# Designing a minibinder against the acetyltransferase AaaT

The target was the L-amino acid N-acetyltransferase AaaT from Escherichia coli.

Target sequence: MSEIVIRHAETRDYEAIRQIHAQPEVYCNTLQVPHPSDHMWQERLADRPGIKQLVACIDGDVVGHLTIDVQQRPRRSHVADFGICVDSRWKNRGVASALMREMIEMCDNWLRVDRIELTVFVDNAPAIKVYKKYGFEIEGTGKKYALRNGEYVDAYYMARVK

Starting minibinder: GRIIRYTVIYKVGGREVRFVFLFEEDESEEDRRRFRERLRELREKIRKARDDPAKLEEAERLNRRYLRKGISSREILARLIEFLAS

Nothing here was measured in a binding experiment; every structure and outcome came from a structure prediction model.

## The binder's strands and an outlying loop

The first design combined Tyr10Leu and Val12Phe in the binder's first strand, and the modelled interface deteriorated. Tyr10 had rested against the target's Met1 and Glu3 and hydrogen-bonded to Glu3. Leucine kept both contacts but, having no hydroxyl, lost the bond. Phe12 touched Met1 as valine had. Elsewhere, the binder's Ile46 lost Met1 and its Ile4 gained the target's His8. The missing hydrogen bond was a plausible cause, although the two swaps could not be separated.

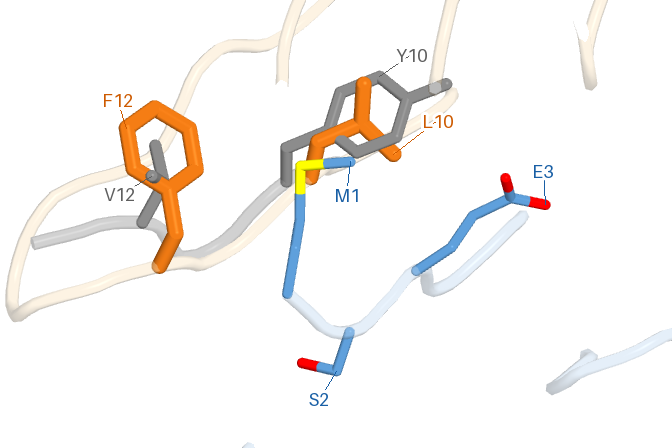
Tyr10Leu and Val12Phe beside the target's Met1, Ser2 and Glu3, with old side chains in gray, new ones in orange and target residues in blue. Only one of the repeated predictions is pictured each time, with dashes for its possible hydrogen bonds; some don't hold up in repeat predictions, and the text doesn't count them.

Glu16Tyr, in the binder's second strand, was inferior to the starting design by the score. Glu16 had formed a salt bridge with Arg101, on a target helix. With tyrosine, the model could not place the binder reliably, so there were no new contacts to interpret. The swap both removed a charge and added a bulky ring, and this design could not show which mattered.

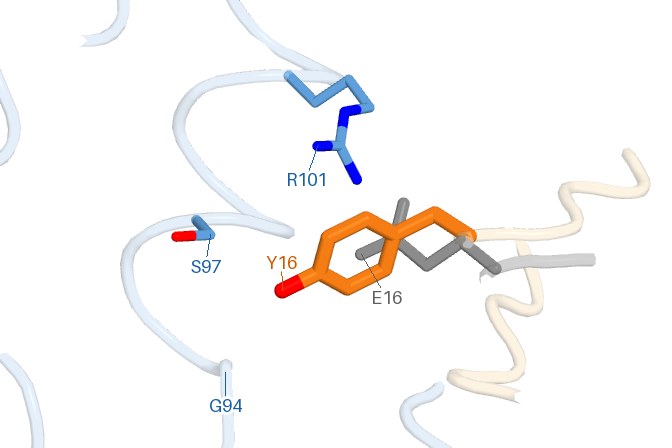
Glu16Tyr with the target's Gly94, Ser97 and Arg101.

Asp52Asn left the modelled interface essentially unchanged. Neither residue at this binder loop position made a lasting contact with the target, so exchanging an acid for its neutral amide had little to disturb. The starting design remained the best design so far.

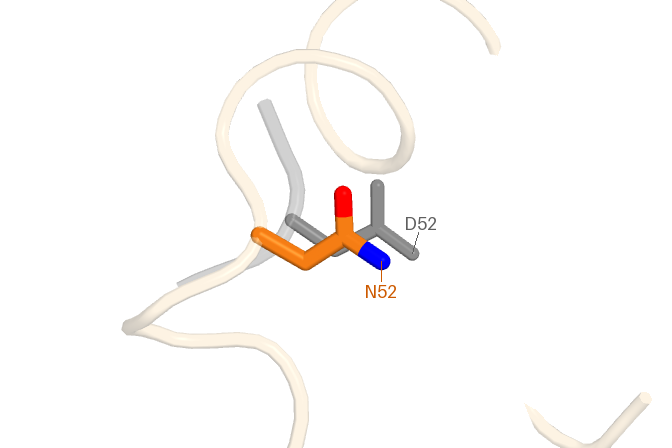
Asp52Asn, with no target residue near enough to be drawn.

## The paired strands

Tyr6Phe and Lys11Gln, both in the binder's first strand, together scored about level with the starting design and were not kept. Tyr6 had lain against the target's Val5 and Arg7, whereas phenylalanine touched only Val5. Gln11 preserved the backbone hydrogen bond that Lys11 had made to the target's Ser2. Such bonds pair one strand with another through main-chain atoms, so they can survive a change of side chain. The binder's Ile9 also traded its contact with the target's Ala98 for one with Ile6.

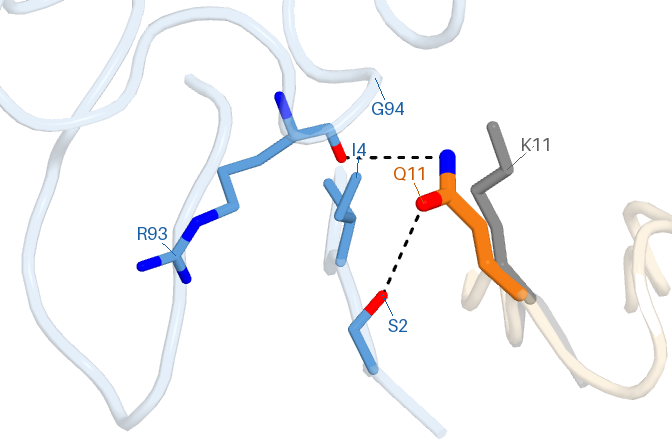
Lys11Gln among the target's Ser2, Ile4, Arg93 and Gly94.

With Lys11Asn alone, the modelled interface improved. Asn11 retained the backbone bond to the target's Ser2 and added a further hydrogen bond to that residue. Asparagine holds its amide close to the main chain, which may have suited a partner directly across the strand pair better than the longer lysine or glutamine did. This became the best design so far, and Asn11 was carried forward.

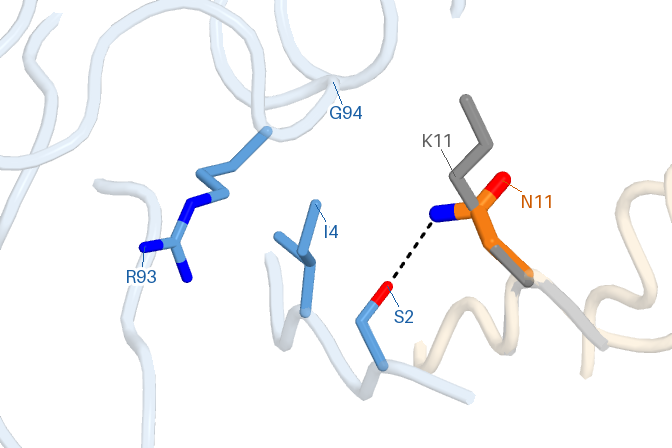
Lys11Asn with the target's Ser2, Ile4, Arg93 and Gly94.

## Where the strands and first helix met the target

The next design paired Ile9Asn with Arg43Val and was far inferior by the score. The binder's Ile9 had made a backbone hydrogen bond to the target's Ile4 and leaned on Ala98. Arg43, in the binder's first helix, had lain against the target's Met1 and Glu3, with salt bridges to Glu3 and Asp59. After the swaps, no dependable binding arrangement emerged. A polar group at a hydrophobic spot, or the loss of a long cationic side chain, could each have been responsible.

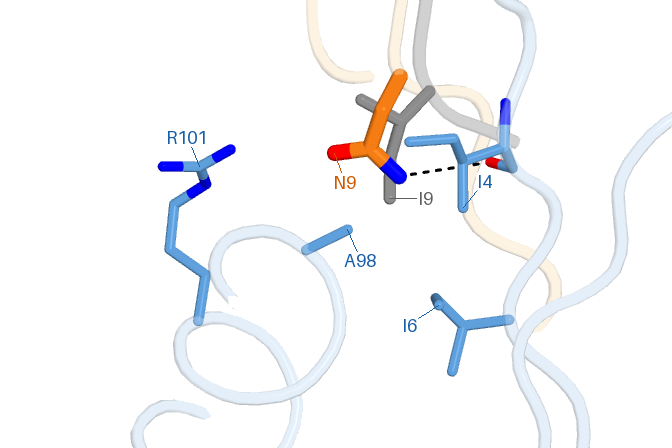
Ile9Asn near the target's Ile4, Ile6, Ala98 and Arg101.

Glu16Ile made no appreciable difference to the score and was not adopted. The salt bridge to the target's Arg101 disappeared, and isoleucine found no steady partner. The binder's Arg18, however, no longer sat close to Arg101, and relief of that like-charge encounter may have offset the loss. The bridge therefore looked dispensable, suggesting that the earlier trouble with tyrosine involved more than the missing charge.

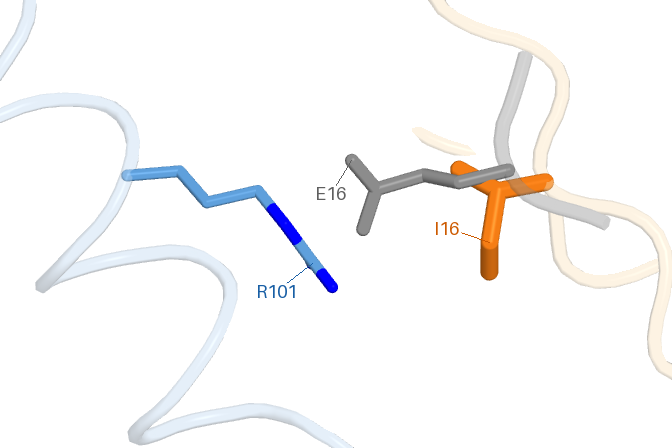
Glu16Ile beside the target's Arg101.

When Ile4Tyr and Ile9Lys were made together in the binder's first strand, the modelled interface deteriorated sharply. Ile4 had only grazed the target's His8 and Glu10, while tyrosine settled against His8. Lys9 kept the backbone bond to the target's Ile4 but lost the contact with Ala98. A charged side chain is a poor match for such a nonpolar patch, which made position 9 the likelier culprit, though neither swap was isolated.

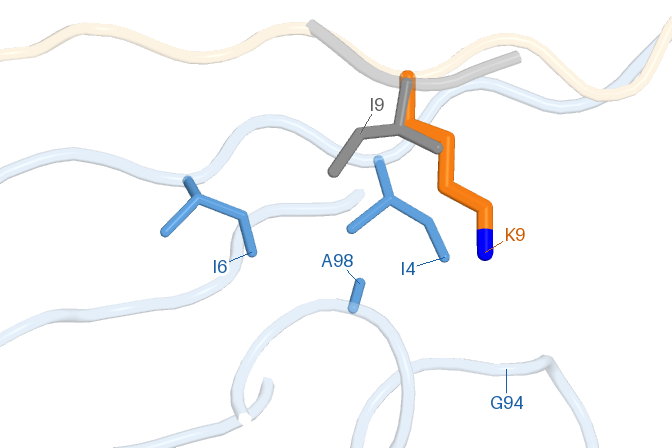
Ile9Lys with the target's Ile4, Ile6, Gly94 and Ala98.

Tyr10Gln on its own scored far below the best design so far. The binder's tyrosine had both covered the target's Glu3 and hydrogen-bonded to it; with glutamine, the binder's position became uncertain. Glutamine can form hydrogen bonds but lacks a broad ring, while the leucine tried earlier offered nonpolar surface without a bonding group. Position 10 seemed to benefit from having both.

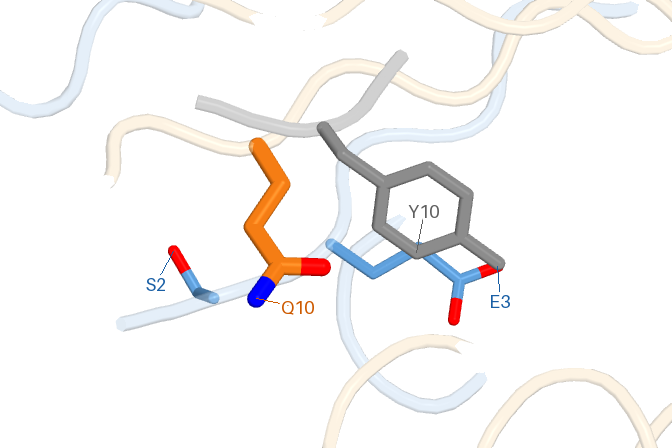
Tyr10Gln next to the target's Ser2 and Glu3.

Arg18Tyr in the binder's second strand, combined with Leu39Met in its first helix, gave an inferior design by the score. Arg18 had formed a salt bridge with the target's Glu102, at the price of sitting near Arg101. Tyrosine gave up that bridge and instead touched and hydrogen-bonded to Arg101. Leu39 had just brushed the target's Glu3, and methionine made no persistent contact. The new interactions may not have repaid the lost bridge, but either swap could have contributed.

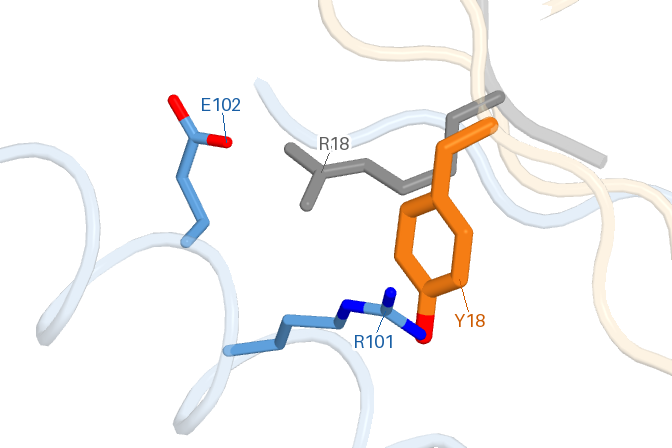
Arg18Tyr facing the target's Arg101 and Glu102.

After Arg43Lys, the modelled interface held roughly steady, and arginine was retained. The binder's lysine still lay against the target's Met1 and Glu3, but the salt bridges to Glu3 and Asp59 were gone. Those particular bridges apparently mattered little as long as a long, positively charged side chain occupied the site.

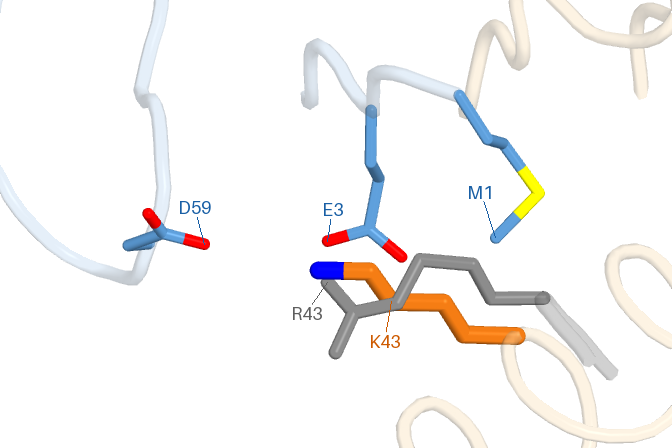
Arg43Lys with the target's Met1, Glu3 and Asp59.

## The first strand and the helix behind it

Ile4Gln and Thr7Ile came next, and the modelled interface improved greatly. The binder's Gln4 made solid contact with the target's His8, which isoleucine had only skimmed. Thr7 had made a backbone bond to the target's Ile6 and had touched and hydrogen-bonded to Glu102. Ile7 lost the bond to Glu102 but kept the rest and added a side-chain contact with Ile6. Isoleucine is branched like threonine and suits a strand, so it may have added hydrophobic burial without upsetting the pairing.

Elsewhere, the binder's Arg5 reached the target's Glu105, and its Arg36 came near the like-charged Arg12. Neither swap could be credited alone, and both entered the new best design so far.

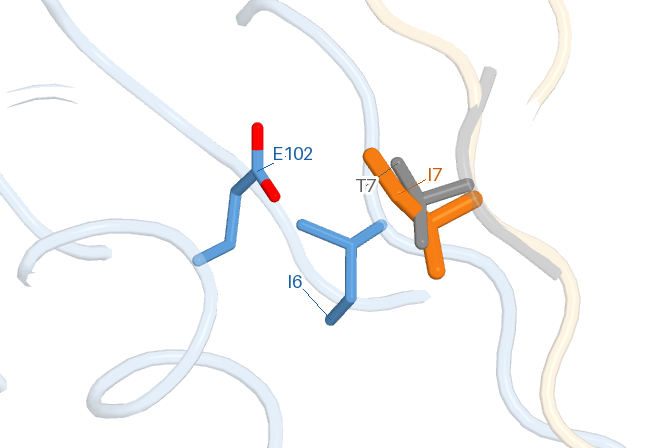
Thr7Ile beside the target's Ile6 and Glu102.

The reversal Ile7Thr, made together with Arg43Val, was far inferior by the score. The binder's Ile7 had been in contact with the target's Ile6 and Glu102, and Arg43 had touched Met1 and formed a salt bridge with Glu3. The model no longer settled on a convincing complex. Because two sites changed, this did not establish how much Ile7 was worth.

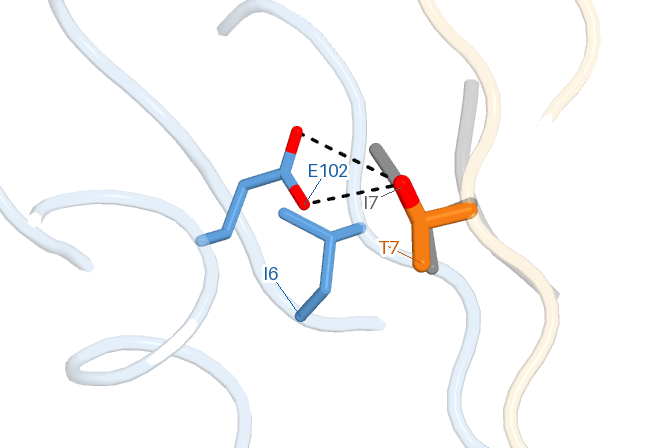
Ile7Thr with the target's Ile6 and Glu102.

Arg43Val by itself also made the modelled interface deteriorate severely. Where the binder's arginine had reached the target's Met1 and Glu3, valine left no trustworthy placement at all. Since lysine had been tolerated, the position probably needed length, positive charge or both. This swap might thus have accounted for both earlier setbacks that contained it, leaving the effects of Ile9Asn and Ile7Thr unresolved.

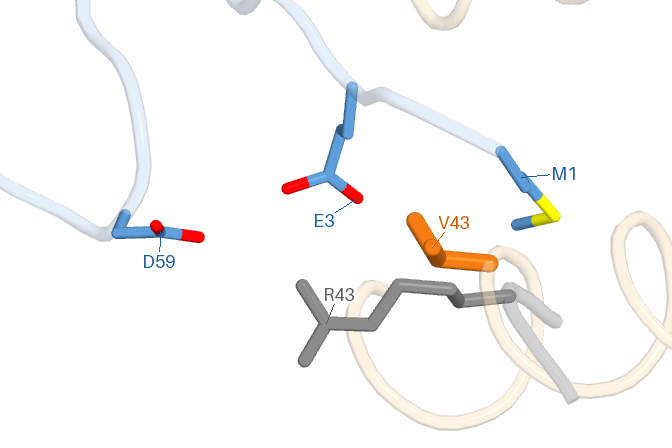
Arg43Val, laid onto the earlier design's pose, with the target's Met1, Glu3 and Asp59.

Gln4Ala with Ile9Gly fell far behind the best design so far by the score. The binder's Ala4 scarcely reached the target's His8. Gly9 kept the backbone bond to the target's Ile4 but had no side chain to offer Ala98, and glycine also tends to destabilize strands. The binder's Arg36 was no longer close to the target's Arg12, but any benefit was outweighed. Both swaps removed contact surface, and either may have caused the decline.

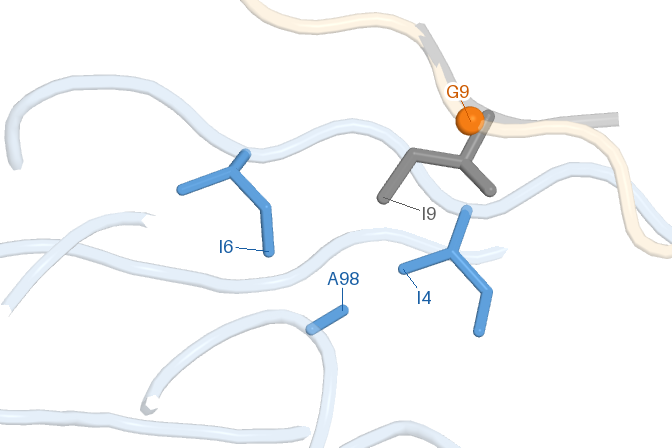
Ile9Gly near the target's Ile4, Ile6 and Ala98.

Gln4Tyr with Arg36Glu proved superior by the score, and both swaps were kept. The binder's Tyr4 maintained the contact with the target's His8, now with an aromatic ring. Glu36 had no steady target partner, but the swap removed a positive charge from beside the target's Arg12. Meanwhile, the binder's Arg32 gained a salt bridge with the target's Glu10 while approaching Arg7 and Arg12, and the binder's Tyr10 lost its contact with Met1. These mixed changes did not single out a cause. They did show that Tyr4 could be accommodated, strengthening the suspicion that Lys9 had been the earlier problem.

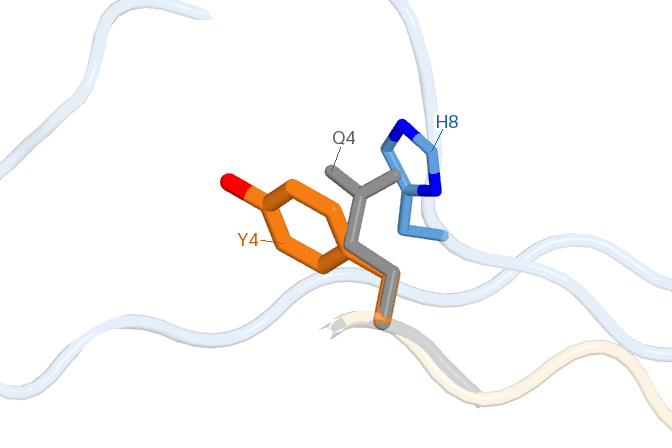
Gln4Tyr against the target's His8.

## The whole interface

That last design was the best overall, far superior to the start by the score and with a confidently predicted interface. It carried Ile4Tyr, Thr7Ile, Lys11Asn and Arg36Glu.

Final minibinder: GRIYRYIVIYNVGGREVRFVFLFEEDESEEDRRRFEERLRELREKIRKARDDPAKLEEAERLNRRYLRKGISSREILARLIEFLAS

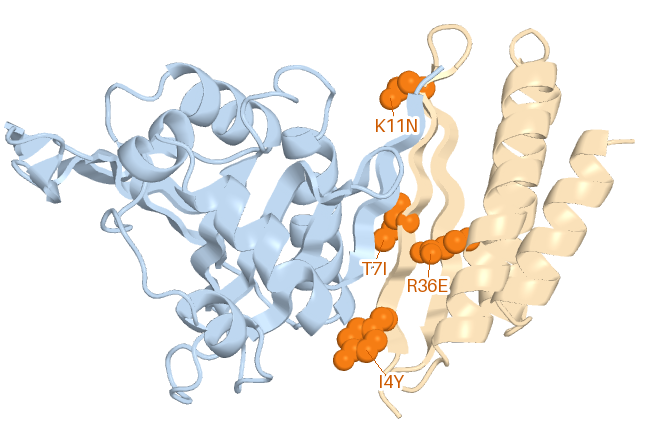
The final complex, with the target in pale blue, the binder in pale orange and side chains that differ from the start as orange spheres.

The predictions favored a binder strand paired with the target's N-terminal strand, with backbone bonds from binder positions 7, 9 and 11 to the target's Ile6, Ile4 and Ser2. Along it, they favored a sizeable side chain at 4 against His8, hydrophobic branched residues at 7 and 9, and tyrosine at 10 against Glu3. The evidence for 4, 7 and 9 came only from paired swaps. Asparagine at 11 helped on its own, although its extra hydrogen bond was absent from the final model.

Around that strand, the predictions favored arginine or lysine at binder position 43, beside the target's Met1 and Glu3. The binder's Arg5 and Arg18 supplied salt bridges to the target's Glu102, whereas the bridge from Glu16 to Arg101 appeared optional. The clearest swaps to avoid were valine at 43, glutamine at 10 and tyrosine at 16. More tentatively, the predictions argued against lysine or glycine at 9, tyrosine at 18, and a positive charge at 36 near the target's Arg12.